Nanobody Design Against a DUF1659 Domain-Containing Protein

The target is a DUF1659 domain-containing protein from Bacillales.

Target sequence: MASSQLTNSSLWLVFDNGINESTGKMVTKTKSFNNVKTAATAEQLYIIAEAFTNLQQLPLEVVERKDTSEILAE

Starting nanobody, numbered sequentially rather than by an antibody scheme: EVQLQASGGGLVQAGGSLRLSCAASRSDRGVLLQGWYRQAPGKQRELVASITRSGRTYYPDSVKGRFAISRDNAENTVYLQMNSLKPEDTAVYYCNTWTRYGEDFWGQGTQVTVSS

Backbone model:
Amino acid sequence: MASSQLTNSSLWLVFDNGINESTGKMVTKTKSFNNVKTAATAEQLYIIAEAFTNLQQLPLEVVERKDTSEILAE
Amino acid sequence: EVQLQASGGGLVQAGGSLRLSCAASRSDRGVLLQGWYRQAPGKQRELVASITRSGRTYYPDSVKGRFAISRDNAENTVYLQMNSLKPEDTAVYYCNTWTRYGEDFWGQGTQVTVSS
Repeated sequence: MASSQLTNSSLWLVFDNGINESTGKMVTKTKSFNNVKTAATAEQLYIIAEAFTNLQQLPLEVVERKDTSEILAE
Repeated sequence: EVQLQASGGGLVQAGGSLRLSCAASRSDRGVLLQGWYRQAPGKQRELVASITRSGRTYYPDSVKGRFAISRDNAENTVYLQMNSLKPEDTAVYYCNTWTRYGEDFWGQGTQVTVSS
């Protein structure tokens, strides 16, 4: 039997940095916070996202958590 | 795969109004931008309205103040209200969704013809 253990979490924020007029697509600016606590809740992570958003002027569009897990034999 | 169904085009006199609709087959994860493009014969496709995930809108100067994009998330539908139409607005109008992963999904075009 195998199990999974969450070993790393990162928080990624995507900001709207305007529209590329040639393509019509959004230009994004990304900020990441590597090595956030794996036990952090979505609510705790969103508080961080809001705090960072308030320190700059671009609109926040995405708050994303990226997790890495190890697959373990039992 | 998201499928987009555009409707609402037609023939209208200059100064008139039309409302285009774009229904999506499902709400899509990762959608960052939804929009309307148009293409007139012999011209490149151009953006005419977009709405971000957070609800911010963008319009080029050629349609600003005349066109309004809106979204009904419960119906998975995006609208384009076109007012004060001009003959130069004549084109095939396409709806689009664009994801943060770089994917584009396009609807079938709907013809808008504005007579003088």

All structures and binding outcomes here are computed predictions, presumably reasonable guesses, and none has been measured.

1. Problem: The binder's Leu32 and Thr52 both rest against target Met26, and Thr52 hydrogen-bonds to target Glu61. Is complex formation favoured or disfavoured by Leu32Thr with Thr52Leu? Solution: Strongly disfavoured, the prediction says, so the starting design remains the running best. The mutant cannot be placed reliably on the target. Leucine's inability to form the side-chain bond to Glu61 may contribute, but either mutation could be responsible.

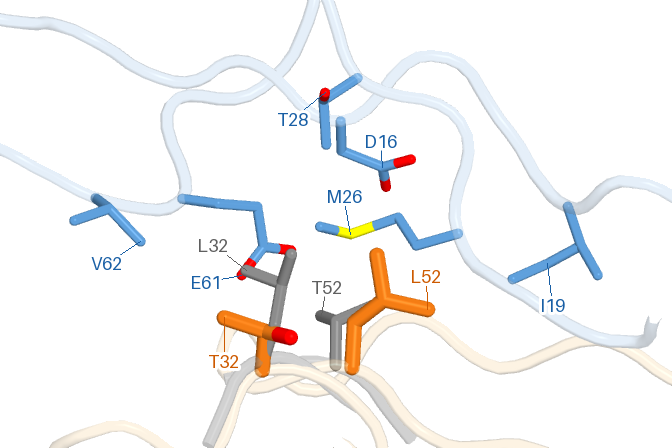
Leu32Thr and Thr52Leu near target Met26 and Glu61, with old side chains gray, new ones orange and target residues blue. In every panel, a dashed line is a polar contact in that particular model; a bond that most other predictions lack is treated as absent in the text.

2. Problem: Binder Leu33 touches target Ile19 and Lys25, while Thr52 meets target Met26 and Glu61. Is the Leu33Gln, Thr52Ser mutant better, worse or the same as the running best? Solution: Better in predicted binding, and both mutations are carried forward. Gln33 lies along target Lys25 and Met26 and hydrogen-bonds to the backbone of Gly24 and Met26. Ser52 leaves Met26 but keeps the Glu61 bond. An amide plausibly suits this accessible backbone, though the smaller serine could also explain the gain.

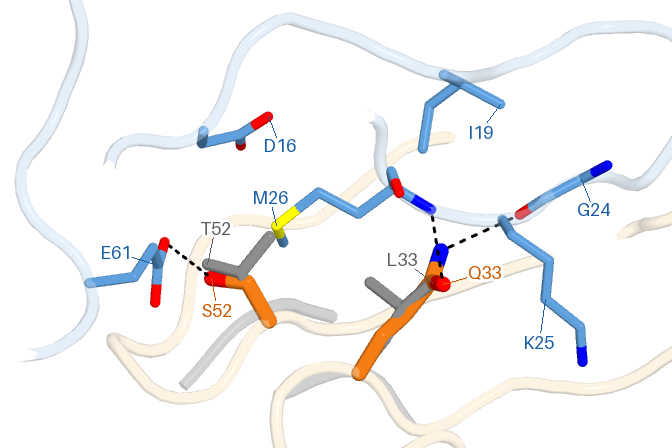
Leu33Gln and Thr52Ser with target Gly24, Lys25, Met26 and Glu61.

3. Problem: Binder Gln33 bonds to the target backbone, and Arg56 forms a salt bridge with target Asp16 and touches Pro59. What do Gln33Leu and Arg56Tyr do to the strength of the complex? Solution: Nothing notable is predicted, and the running best stands. Leu33 contacts target Ile19, Lys25 and Met26, while Tyr56 retains only Pro59. Nonpolar contact may compensate for the lost polar bonds, so glutamine does not appear indispensable.

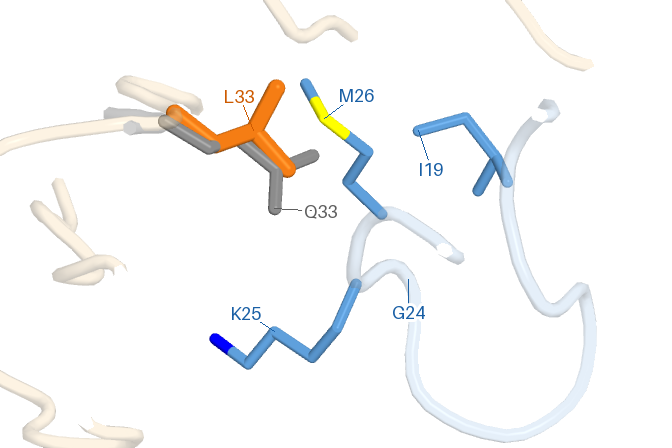
Gln33Leu with target Ile19, Gly24, Lys25 and Met26.

4. Problem: Binder Arg100 leans on target Val62 and pairs with Glu64, which binder Tyr101 only grazes. Report the expected binding outcome of Arg100Lys with Tyr101Asn. Solution: Likely comparable to the running best, so neither is kept. Lys100 preserves both contacts, as suits another long, positive side chain. Asn101 finds no lasting partner, but the tyrosine probably has little to contribute.

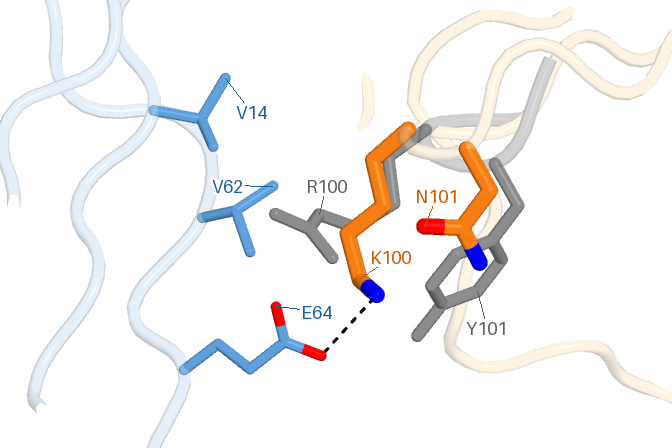
Arg100Lys and Tyr101Asn with target Val62 and Glu64.

5. Problem: Binder Arg100 and Asp104 form salt bridges with target Glu64 and Lys25, respectively. Do Arg100His and Asp104Tyr favour or disfavour complex formation? Solution: They are predicted to disfavour it and are dropped. His100 still touches Val62 on the target and Tyr104 hydrogen-bonds to Lys25, but both salt bridges disappear, along with binder Asn96's bond to Lys25. Lost charge pairing is a likely cause, although this mutant cannot show which site matters more.

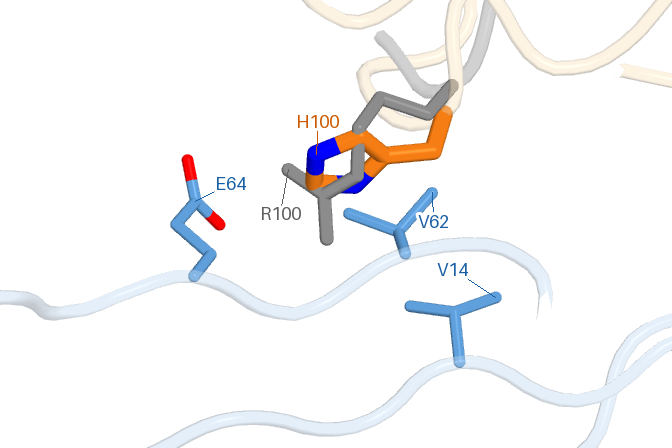
Arg100His with target Val14, Val62 and Glu64.

6. Problem: Binder Gln33 bonds to the backbone of target Gly24 and Met26, and Ser54 bonds to target Glu61 through both backbone and side chain. Is the Gln33Arg, Ser54Met mutant better, worse or the same for binding? Solution: Far worse, as modelled, leaving the running best unchanged. Arg33 gains a salt bridge to target Asp16 but gives up the backbone bonds, and binder Asn96 loses target Lys25. Met54 keeps its backbone bond and lies against Glu61. Arginine may fit poorly at position 33, though the methionine's effect is not separated here.

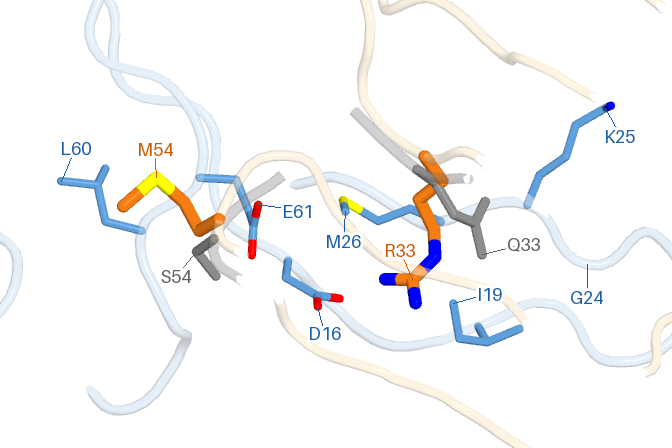
Gln33Arg and Ser54Met with target Asp16, Gly24, Met26 and Glu61.

7. Problem: Binder Ser54 hydrogen-bonds to target Glu61, and Arg100 contacts target Val62 and Glu64. What do Ser54Met and Arg100Ala do to the strength of the complex? Solution: Nothing notable, by the prediction, and neither is adopted. Met54 again trades a side-chain bond for packing, while Ala100 loses the salt bridge and scarcely reaches Val62. This tolerance points to Gln33Arg as the main liability in mutant 6, and to Asp104Tyr in mutant 5.

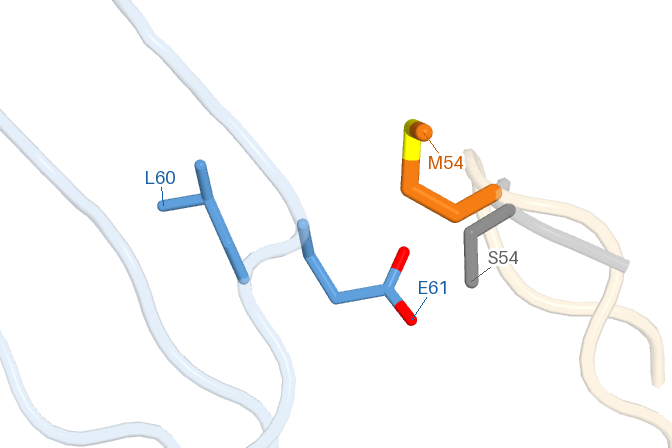
Ser54Met with target Leu60 and Glu61.

8. Problem: Binder Gln33 engages target Gly24 through Met26, while Ser50 just brushes target Ile19. Report the expected outcome of Gln33Asn with Ser50Leu. Solution: Binding is likely impaired, so the running best stays. Leu50 makes fuller contact with Ile19, but Asn33 loses the backbone bonds and hardly meets Met26. An amide one carbon shorter probably cannot reach, though the added bulk at position 50 may also cost something.

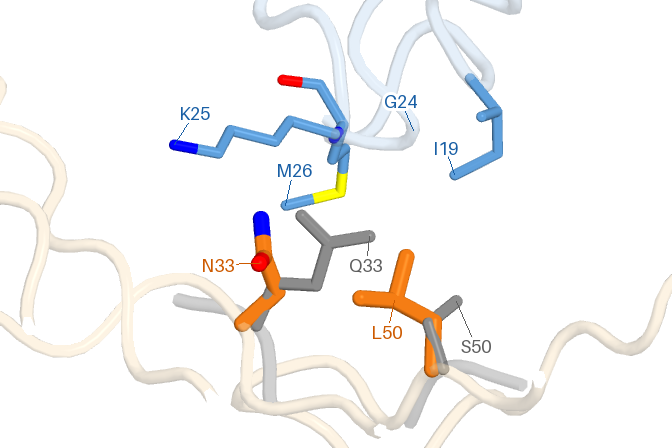
Gln33Asn and Ser50Leu with target Ile19, Gly24 and Met26.

9. Problem: Binder Trp98 lies against target Lys25, and Arg100 contacts target Val62 and Glu64. Is complex formation favoured or disfavoured by Trp98Leu with Arg100Ala? Solution: Neither; predicted formation is about the same, and the mutant is set aside. Leu98 still touches Lys25, Ala100 forfeits the salt bridge, and binder Leu32 and Tyr101 pick up contacts. A smaller hydrophobic residue seems enough to flank the lysine's hydrocarbon stem.

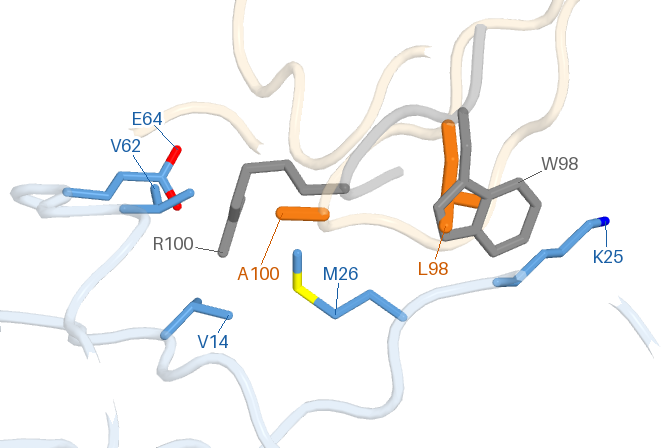
Trp98Leu and Arg100Ala with target Lys25, Val62 and Glu64.

10. Problem: Binder Arg29 has no stable contact with the target, whereas Trp98 flanks target Lys25. Is the Arg29Ser, Trp98Leu mutant better, worse or the same as the running best? Solution: About the same in computed binding, so nothing is carried forward. Ser29 also stays unengaged, and Leu98 maintains the Lys25 contact. Binder Asn96 loses its bond to Lys25, suggesting that this loss alone does not explain mutants 5 and 6.

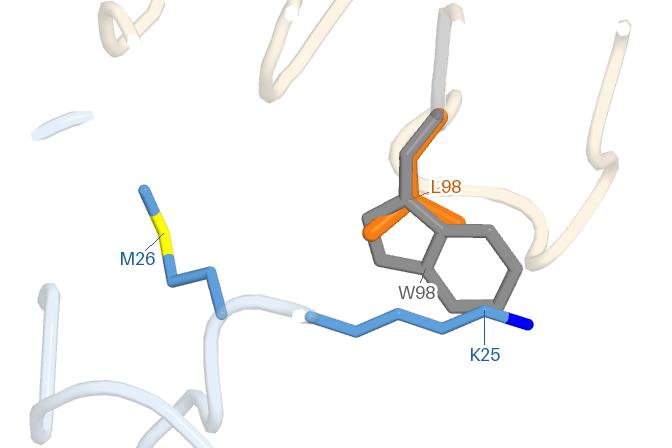
Trp98Leu with target Lys25 and Met26.

11. Problem: Binder Arg53 bonds through its backbone to target Glu61, and Arg56 contacts target Asp16 and Pro59. What do Arg53Ala and Arg56Ile do to the strength of the complex? Solution: The modelled strength hardly changes, and the running best is retained. Ala53 keeps the backbone bond, which needs no long side chain, and touches Glu61. Ile56 stays against Pro59, and the Asp16 salt bridge again appears dispensable.

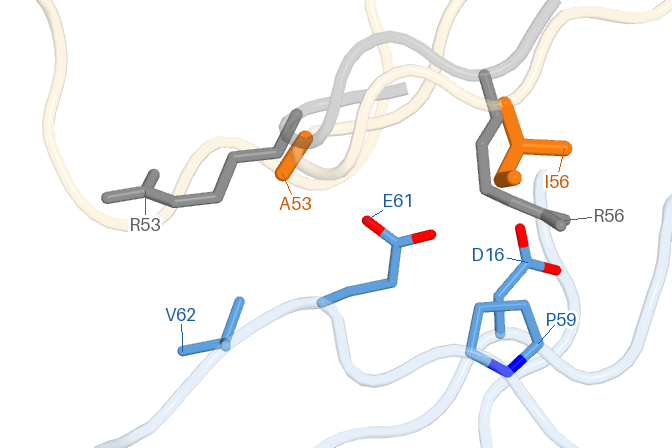
Arg53Ala and Arg56Ile with target Asp16, Pro59 and Glu61.

12. Problem: Binder Ser54 bonds to target Glu61, while Arg56 reaches target Asp16 and Pro59. Report the expected binding outcome of Ser54Met with Arg56Gly. Solution: Likely improved, and this mutant becomes the running best. Met54 rests on Glu61 with its backbone bond intact, Gly56 has no lasting contact, and binder Tyr37 now touches target Gly24. Since Ser54Met brings no gain in mutant 7, glycine may help this CDR2 loop settle, alone or together with methionine. The contacts do not establish the cause.

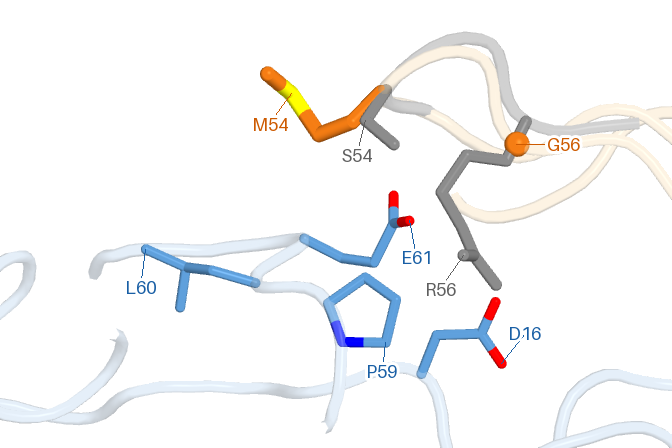
Ser54Met and Arg56Gly with target Asp16, Pro59 and Glu61.

13. Problem: Binder Gln33 bonds to the backbone of target Gly24 and Met26, while binder Thr57 has no regular target partner. Do Gln33Arg and Thr57Leu favour or disfavour complex formation? Solution: They strongly disfavour it in the prediction and are discarded. Leu57 remains unengaged, and Arg33 again exchanges the backbone bonds for a salt bridge with target Asp16. The repeated result suggests that a long, charged side chain fits badly here even when it finds an opposite charge.

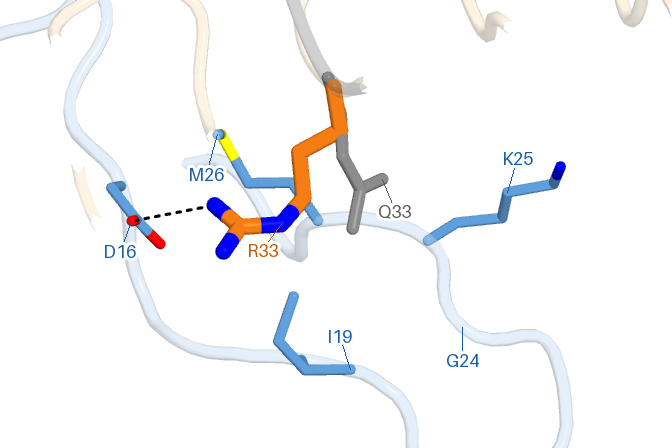
Gln33Arg with target Asp16, Ile19, Gly24 and Met26.

14. Problem: Binder Leu32 sits against target Met26, and Met54 against target Glu61. Is the Leu32Arg, Met54Arg mutant better, worse or the same for binding? Solution: Worse, as computed, and the running best holds. Arg54 adds a bond to the Glu61 backbone, but Arg32 only skims target Val14, Met26, Thr28 and Glu61. Binder Gln33, Tyr37 and Arg100 also lose packing. A charge beside nonpolar Met26 may unsettle the fit, though either arginine could be to blame.

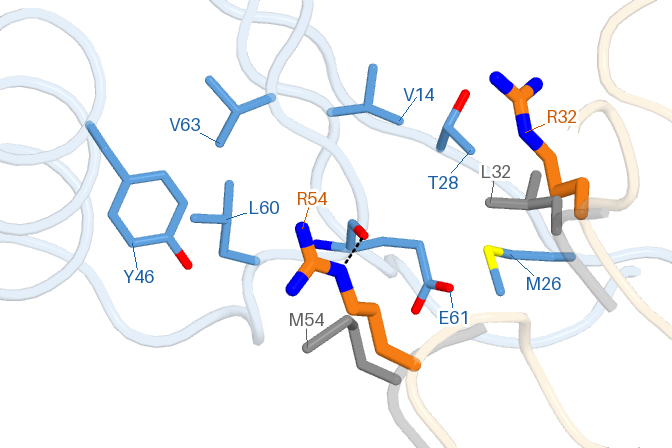
Leu32Arg and Met54Arg with target Val14, Met26, Thr28 and Glu61.

15. Problem: Binder Gln33 bonds to the backbone on either side of target Lys25, whose charge pairs with binder Asp104. What do Gln33Asp and Asp104Trp do to the strength of the complex? Solution: They are predicted to weaken it greatly, and neither is kept. No dependable arrangement emerges, so the new contacts are unknown. Aspartate lacks glutamine's reach and hydrogen-bond donor, and tryptophan has no negative charge, so two holds on the same segment probably fail together.

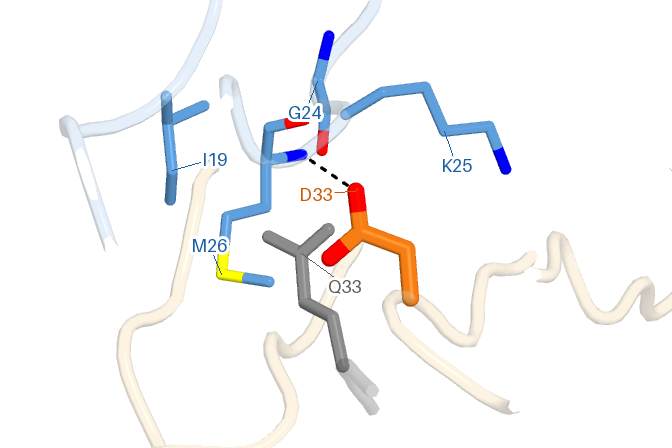
Gln33Asp with target Gly24, Lys25 and Met26.

16. Problem: Binder Gln34 makes no persistent target contact, while Met54 lies against target Glu61. Report the expected binding outcome of Gln34Glu with Met54Arg. Solution: Likely impaired, so the running best is unchanged. Glu34 stays out of contact. Arg54 keeps the Glu61 contacts and bonds to target Tyr46, but binder Tyr37 loses target Gly24. Both Arg54 mutants share that loss, hinting at a shifted fit, although an indirect effect of Glu34 remains possible.

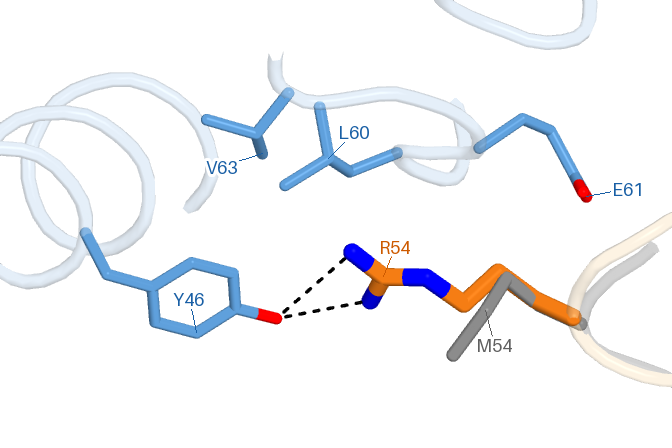
Met54Arg with target Tyr46 and Glu61.

The best design overall is mutant 12, which carries Leu33Gln, Thr52Ser, Ser54Met and Arg56Gly and is predicted to bind far better than the starting nanobody.

Final sequence: EVQLQASGGGLVQAGGSLRLSCAASRSDRGVLQQGWYRQAPGKQRELVASISRMGGTYYPDSVKGRFAISRDNAENTVYLQMNSLKPEDTAVYYCNTWTRYGEDFWGQGTQVTVSS

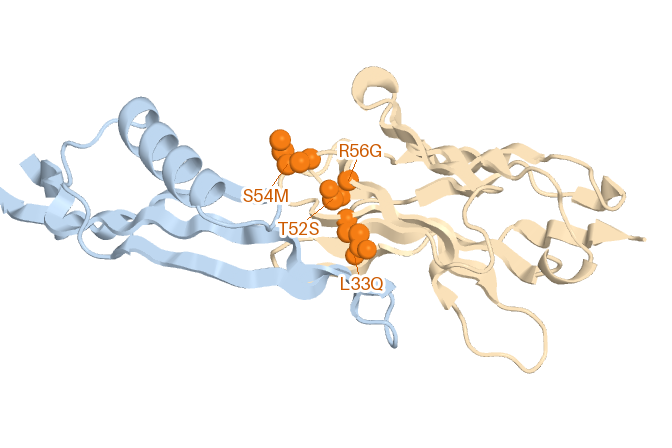
The whole final complex, with the target pale blue, the binder pale orange and side chains that differ from the start as orange spheres.

The modelled interface is moderately confident, and the predictions favour a binder that holds two target regions. At target Gly24 to Met26, they favour glutamine at binder position 33 for backbone bonding, with leucine a plausible alternative. They also favour nonpolar Leu32 against Met26, and acidic Asp104 and a hydrophobic residue at 98 beside Lys25. Binder Tyr37, Leu47, Tyr58 and Asn96 add nearby contacts, though their importance is untested by mutation.

At target Glu61, the predictions favour a small hydroxyl side chain at binder position 52, backbone bonds from 53 and 54, and methionine at 54 combined with glycine at 56. The salt bridges from binder positions 56 and 100 appear optional. Judging from paired mutations, the clearest thing to avoid is arginine at 33. Aspartate or asparagine there, threonine or arginine at 32, leucine at 50 or 52, arginine at 54 and aromatic residues at 104 also accompany weaker predicted binding.